# A nanobody on the strand and helices of a PqqD family protein

The surface in question belonged to a PqqD family protein from Parvularculaceae. It ran from a short strand, through a turn, onto neighbouring helices, and mixed hydrophobic side chains with polar and charged ones. All structures and binding outcomes described here were computed, not measured.

Target sequence, possibly one domain of the protein: MYVVPDRVVAAPVPEGVAILNTQTNRYYTLNSVGEYIWRGLCDGQTSDVIIAGLAETYDVEASRAEADLSALLSQLENAGLIAQSNEPA

Starting nanobody: QVQLQESGGGLVQAGGSLRLSCAASGSTSSLFYMGWYRQAPGKEREFVAGIDRYGVTNYADSVKGRFTISRDNDTVYLQMNSLKPEDTAVYYCAASNSNLFVDEPDYDYWGQGTQVTVSS

Folding the sequences together gives this model.
């Protein structure tokens, strides 16, 4: 299960979301597809729910959505924008 | 490893049109985002347009309404209408495996560029 640390601040922008890691002072941006994933994470949705939502919203194969989600989760974690929780889902 | 090859550049009169193409080859299954940048002599490289594999597009303000980006699998196109002399530049195709962009674009792959010259 992933959580967004308190040190991370996000704000909506016209084409997606802007995210600041206040510990590193690095800015990041996601488009609307990335924002969809980001909001699902902030709402505590599971990967299965996010994948299903991507496939339905964008009319893409679930396997494609799963691969894109997995890649983005890795990137977000590497950037310090999300962290894994020890608590059960 | 991905290779990007641009085509479609050339000389055109102001008000005219050109269509650029960029074909990606190699290990393209991980490509998420493709787009176009341009660099005029003496200026920094600037973003023109981008499109992800979900079809979501974005454009620089300077080209909105005149340029249209589209994508067919691993080939991206840039339709450039109502061209101005200010559009003269080398146009570079770029691609990324990543949807997450840092302060400045950090694309994984770049083409060699194609010259677009708009005469007045």

Residues are numbered sequentially along each chain, without an antibody numbering scheme. Replacements were always in the nanobody, and each mutant was compared with the baseline, the best design up to that point. The first baseline was the starting nanobody, which had no reliable pose on the target.

## The CDR2 and CDR3 loops

According to the model, R53E+Y54L likely diminished binding. Reversing a charge in CDR2 and trading the adjacent aromatic ring for leucine left the pose uncertain, so no contact could explain the decline.

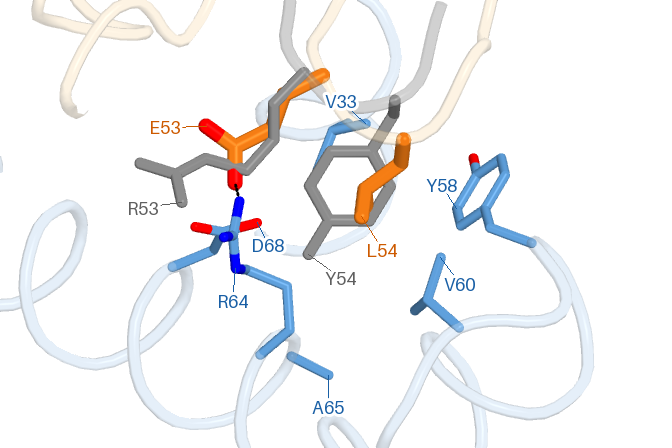
R53E+Y54L near target Val33, Tyr58, Arg64 and Asp68, with old side chains gray, new ones orange and target residues blue. Each close-up shows one of several predicted models, with close polar atoms joined by dashes; some don't hold up in repeat predictions, and the text doesn't count them.

D52Y+L100F made predicted binding weaker. An aromatic ring went into each of CDR2 and CDR3, but no dependable interface emerged.

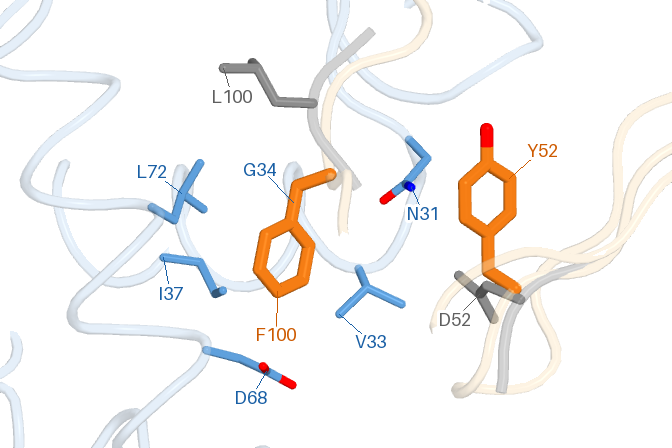
D52Y+L100F near target Asn31, Val33, Asp68 and Leu72, with the old binder laid onto the new pose.

Against the target, D52I+D103Y made for a worse predicted binder. It exchanged a negative charge in each loop for a less polar side chain, and the nanobody's placement remained unresolved.

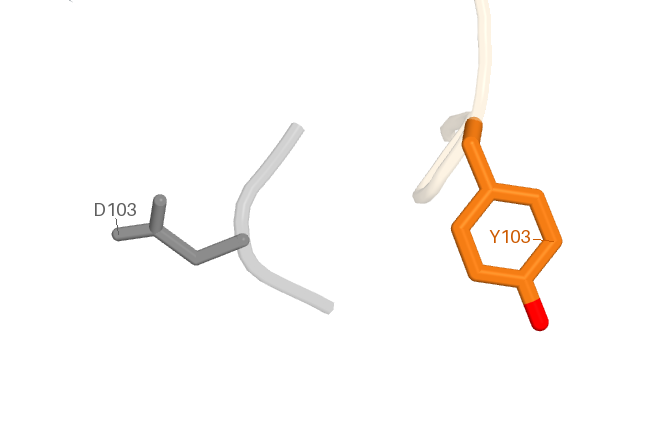
D103Y, with the old binder laid onto the new pose and no target residue close enough to draw.

With R53Y+D103V, binding was likely to be comparable. Contacts did appear: the nanobody's Tyr53 lay against target Arg64 and hydrogen-bonded to it, while its Val103 paired backbone to backbone with target Tyr27. They brought no clear advantage, and the baseline stayed.

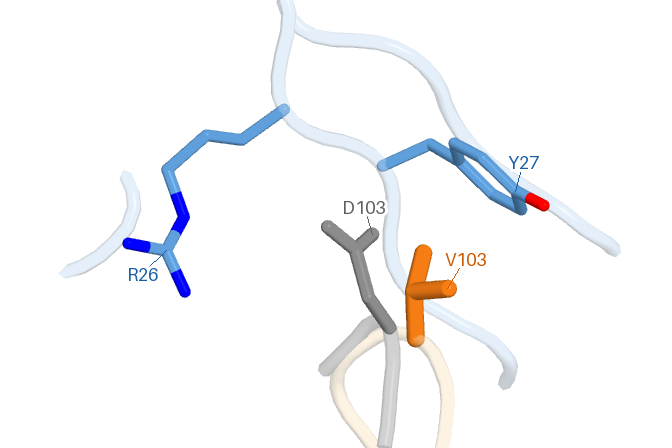
D103V beside target Arg26 and Tyr27.

Predicted affinity after D52Q+V56Y was reduced. CDR2 lost a charge and gained a ring, but the pose was too uncertain to show why this hurt.

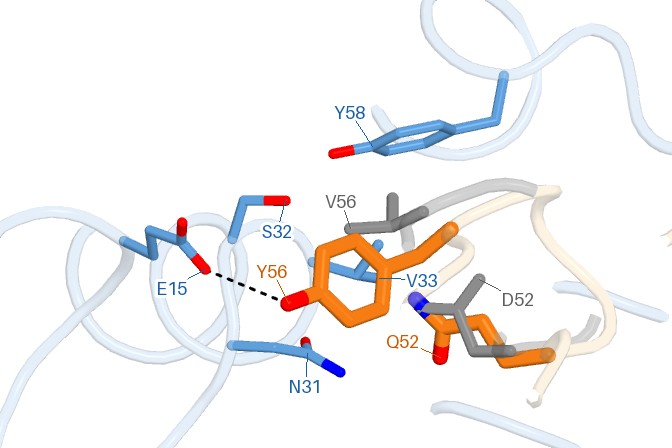
D52Q+V56Y near target Glu15, Asn31, Val33 and Tyr58.

The model suggested that Y54M+V102F diminished binding. Removing a ring from CDR2 and adding one to CDR3 yielded no trustworthy contacts.

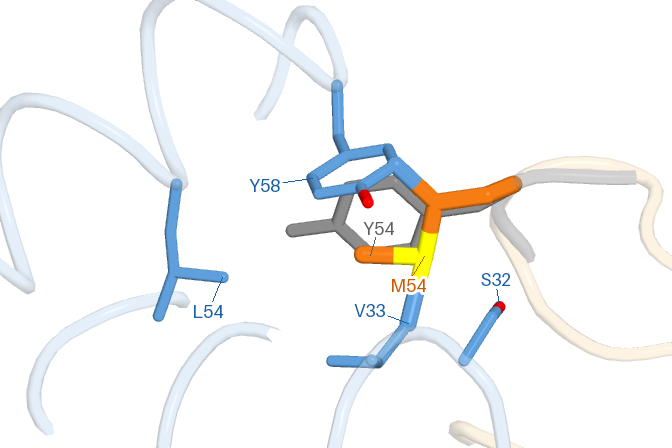
Y54M near target Ser32, Val33, Leu54 and Tyr58, with the old binder laid onto the new pose.

Y54H+F101N made computed binding weaker. Both loops gave up a large aromatic side chain for a smaller, more polar one, and the nanobody again found no settled position.

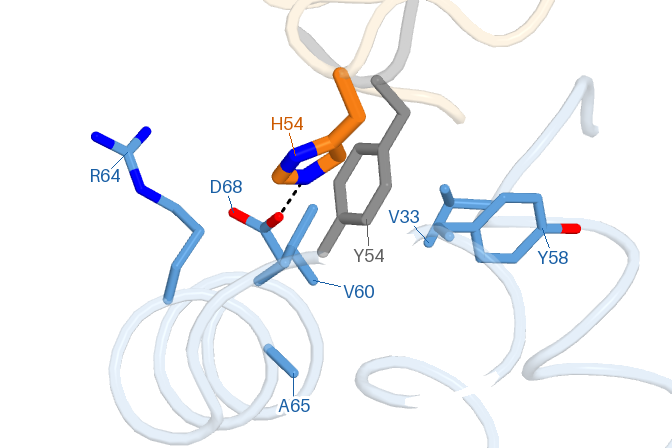
Y54H near target Val33, Tyr58, Val60 and Asp68.

## The helical face

N97G+N99I made for a far better predicted binder, with a defined pose. In CDR3, Ile99 rested against target Asp68 and Leu72, and its backbone hydrogen-bonded to target Gln75, which Gly97 only grazed. Isoleucine plausibly suited the nonpolar surface of Leu72 better than asparagine, and glycine may have let the loop bend into place, although their contributions could not be separated. This mutant became the baseline.

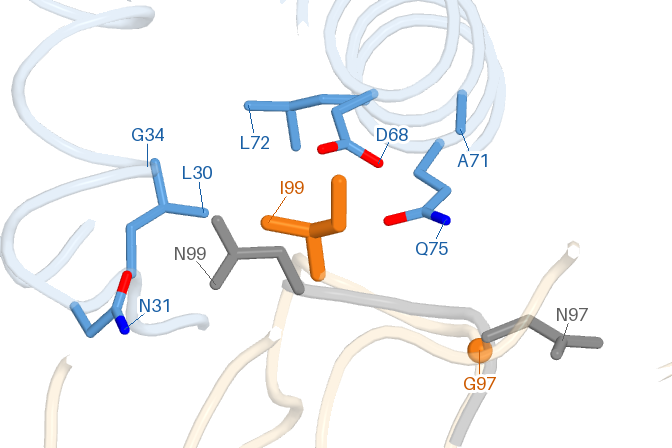
N97G+N99I near target Asp68, Ala71, Leu72 and Gln75.

With F32Y+Y54I, binding was likely to be far poorer, and the pose dissolved. In the baseline, Phe32 of CDR1 had touched target Val33 and Asp68. Tyr54 of CDR2 had nestled among target Val33, Tyr58, Val60 and Asp68, hydrogen-bonding to the last. Isoleucine could offer neither the broad ring nor the hydroxyl, a plausible cause, though the hydroxyl added at position 32 may also have mattered.

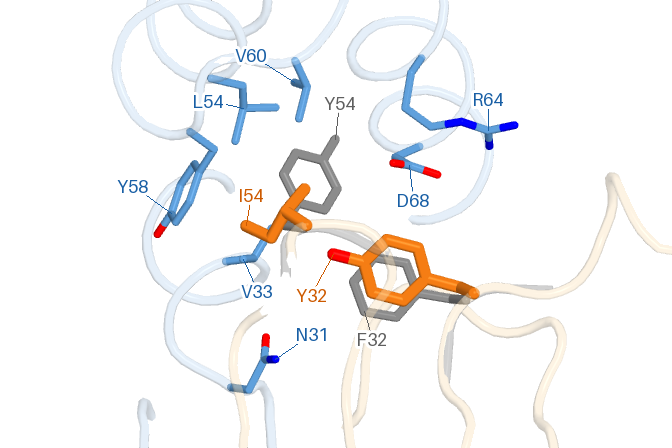
F32Y+Y54I near target Val33, Tyr58, Val60 and Asp68, with the mutant laid onto the earlier design's pose.

Computed affinity after R53Y+Y54W was greatly reduced. The nanobody's Arg53 had lain against target Arg64 despite their like charges, yet removing that apparent repulsion did not rescue this mutant, which lost its pose. Tryptophan may have been too bulky for the niche that Tyr54 had filled, and it lacked the hydroxyl.

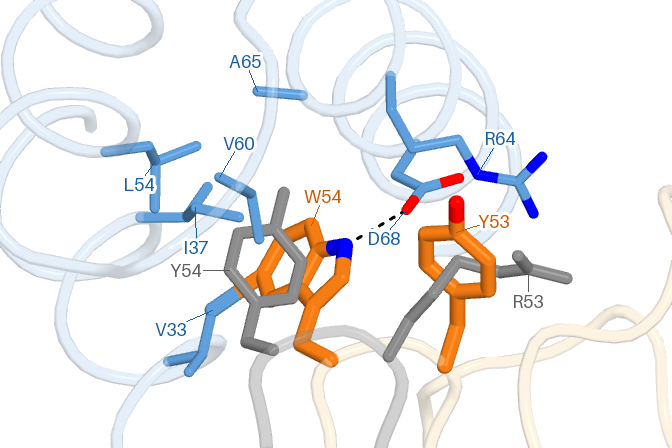
R53Y+Y54W near target Val33, Val60, Arg64 and Asp68.

## The strand and the adjoining turn

In the model, V102P+Y107F likely enhanced binding. Pro102 in CDR3 leaned on target Tyr28, as valine had, while position 107 made no lasting contact with either side chain. Elsewhere, the nanobody's Tyr54 reached target Leu54, and its Tyr33 left target Asn31. Proline may have stiffened the loop beside the strand, but the contacts did not establish this. Both replacements entered the baseline.

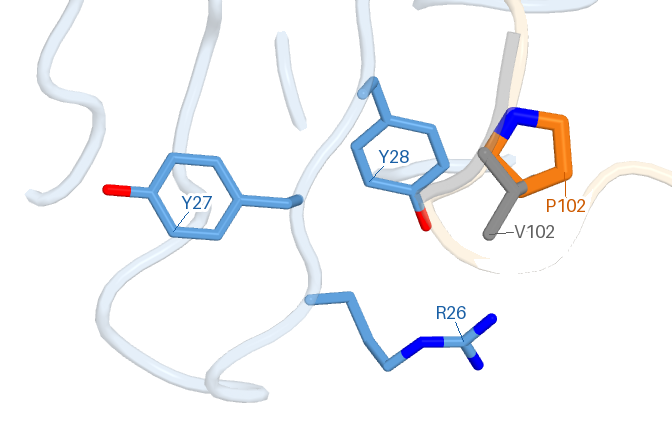
V102P beside target Arg26, Tyr27 and Tyr28.

Y54M+V56Y made predicted binding much weaker, leaving no reliable pose. Flexible methionine could not reproduce the ring of Tyr54 or its hydrogen bond to target Asp68. The larger side chain at position 56 may also have crowded target Val33, which the nanobody's valine had touched.

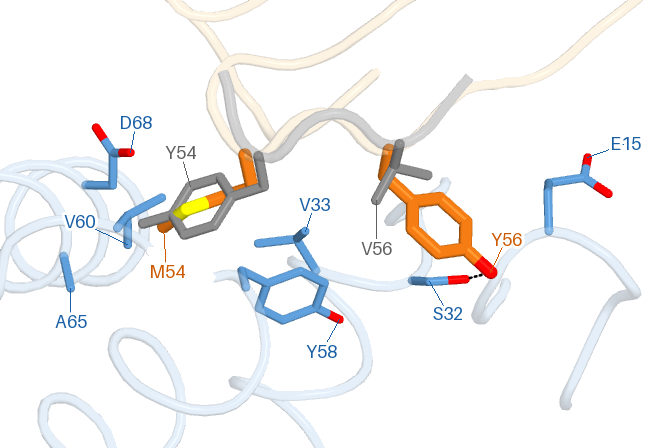
Y54M+V56Y near target Val33, Tyr58, Val60 and Asp68.

D52T+I99R made for a far worse predicted binder, also without a settled pose. The nanobody's Asp52 had hydrogen-bonded to Asn31 in the target's turn, and its Ile99 had covered target Leu72. Threonine may have failed to keep that bond, while arginine brought a charge to a partly hydrophobic site, even if target Asp68 lay nearby.

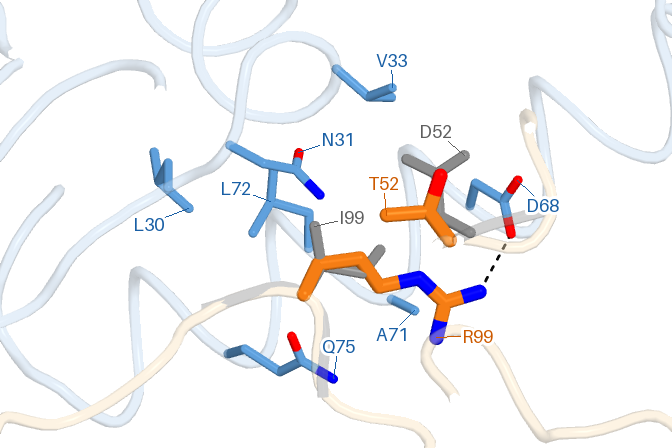
D52T+I99R near target Asn31, Asp68, Leu72 and Gln75.

With S98L+D103E, binding was likely to be better. Leu98 in CDR3 merely brushed target Gln75, as serine had, and Glu103 kept the aspartate's backbone hydrogen bond and packing with target Tyr27. The nanobody's Phe32 lost touch with target Val33, and its Tyr54 with target Leu54. The contacts therefore did not explain the gain. This mutant became the baseline.

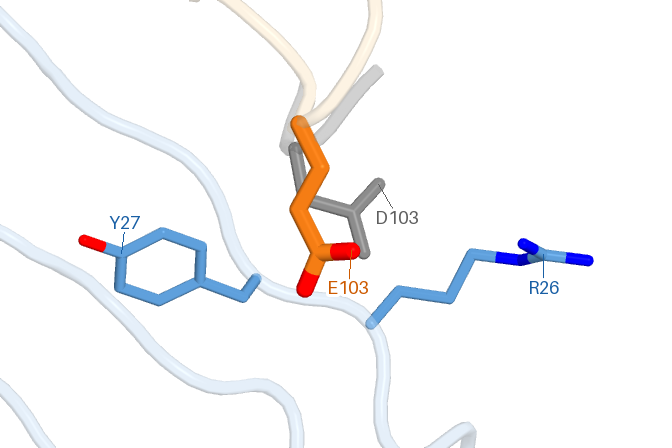
D103E beside target Arg26 and Tyr27.

## The surface around target Arg64, Asp68 and Gln75

Predicted affinity after F32Y+I99L was reduced. The nanobody's Tyr32 still met target Asp68, and its Leu99 kept the contacts of isoleucine with target Asp68, Leu72 and Gln75. With the partners unchanged, the cost may have lain in the added hydroxyl or the shifted branch point.

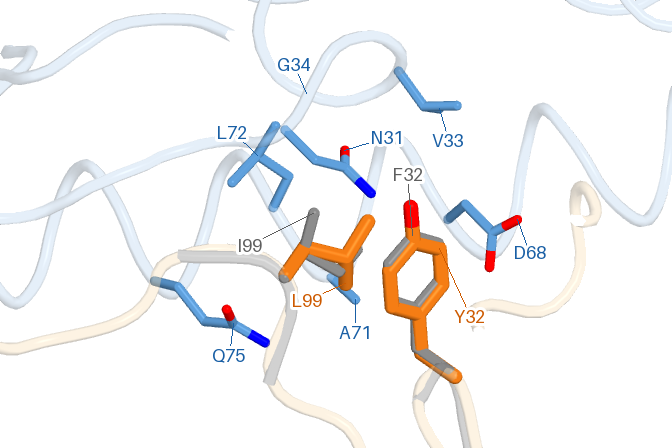
F32Y+I99L near target Val33, Asp68, Leu72 and Gln75.

The model indicated that S29T+L98P greatly diminished binding. Thr29 in CDR1 retained the backbone hydrogen bond to target Arg64, and Pro98 still only skimmed target Gln75. However, neighbouring Gly97 lost the backbone hydrogen bond it had by then formed with Gln75, and the nanobody's Phe32 shifted from target Asp68 to Asn31 and Val33. Proline restricts the backbone and lacks an amide hydrogen, so it may have distorted CDR3.

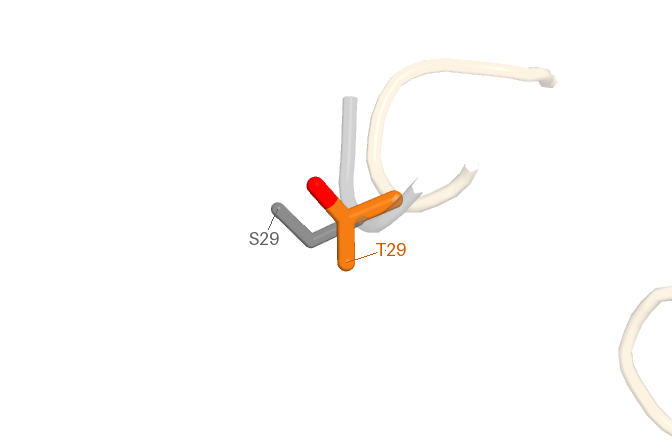
S29T, with no target residue close enough to draw.

R53Y+G97Q made computed binding weaker. The nanobody's Tyr53 removed the like-charge pairing and lay against target Val60 and Arg64, while its Leu31 gained a backbone hydrogen bond to Arg64. But Gln97 lacked glycine's bond to target Gln75, and the nanobody's Phe32 again left target Asp68, this time for Val33. The loop may have needed the conformational freedom of glycine.

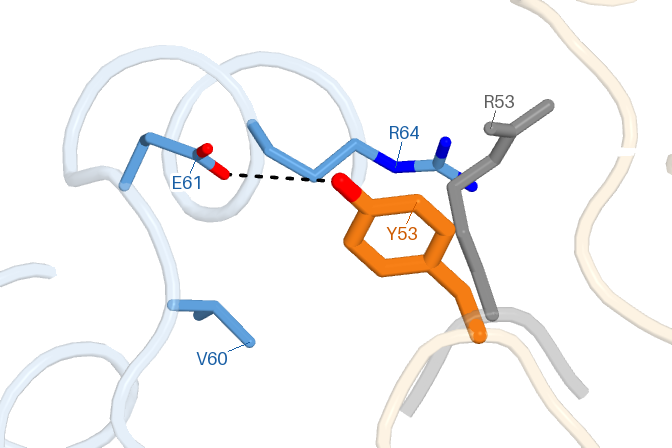
R53Y beside target Val60, Glu61 and Arg64.

Against the target, Y54Q+F101M made for a far worse predicted binder. Met101 in CDR3 preserved the backbone pairing with target Thr29. Gln54 in CDR2 touched target Ser32, Val33 and Tyr58, but lacked tyrosine's contacts with Val60 and Asp68. The nanobody's Asp52 switched its hydrogen bond from target Asn31 to Ser32, and its Phe32 left target Asp68, which formed a salt bridge with Arg53. That ion pair apparently could not make up for the rearrangement or the missing rings.

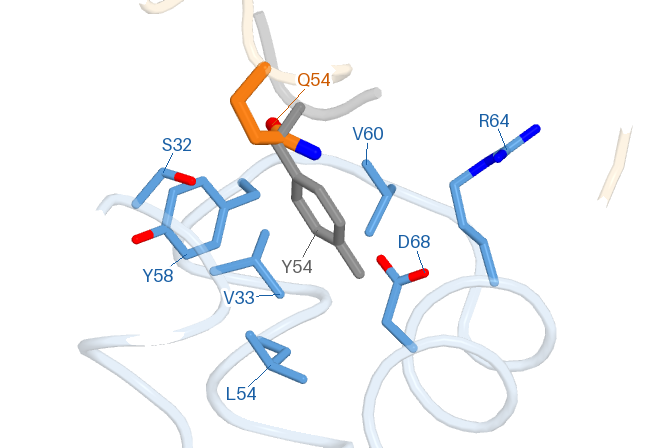
Y54Q near target Ser32, Val33, Tyr58, Val60 and Asp68.

## The whole interface

The best design carried N97G+S98L+N99I+V102P+D103E+Y107F, all in CDR3. It was predicted to bind far better than the starting nanobody, with a confidently modelled interface.

Final nanobody: QVQLQESGGGLVQAGGSLRLSCAASGSTSSLFYMGWYRQAPGKEREFVAGIDRYGVTNYADSVKGRFTISRDNDTVYLQMNSLKPEDTAVYYCAASGLILFPEEPDFDYWGQGTQVTVSS

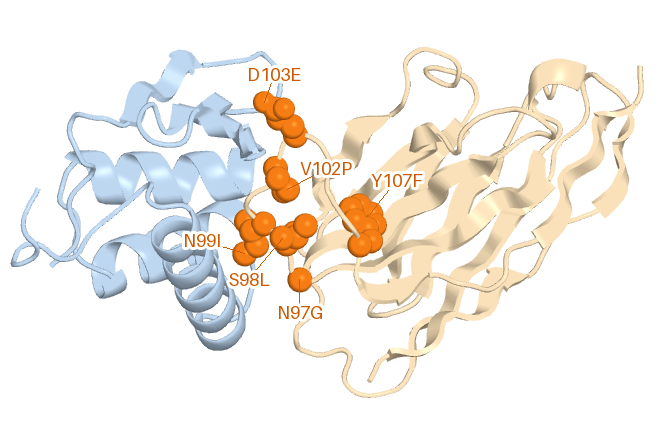
The final complex, with the target pale blue, the nanobody pale orange and side chains that differ from the start as orange spheres.

Because replacements came in pairs, preferences at single positions remained inferences. On the target's helical face, the predictions favored isoleucine at nanobody position 99 over Leu72, and leucine at 100 against target Tyr28, Leu30, Gln75, Leu76 and Leu81. Target Gln75 hydrogen-bonded to the backbone at both positions and at 97, where glycine was preferred. Along the strand, the nanobody's Phe101 and Glu103 paired through their backbones with target Thr29 and Tyr27, while Pro102 between them rested on target Tyr28.

In CDR2, the predictions favored tyrosine at 54, with its ring among target Val33, Tyr58 and Val60 and a hydrogen bond to Asp68. Every mutant that replaced it fared worse. They also favored keeping Asp52 and Val56 beside target Asn31 and, in CDR1, Phe32 against target Asp68 and the Ser29 backbone bonded to target Arg64.

The changes to avoid, on these predictions, were loss of the nanobody's Tyr54 or Asp52, tyrosine at 32 or 56, glutamine at 97, proline at 98, and arginine or even leucine at 99. No mutant that removed the like-charge contact between nanobody Arg53 and target Arg64 by replacing the arginine came out ahead.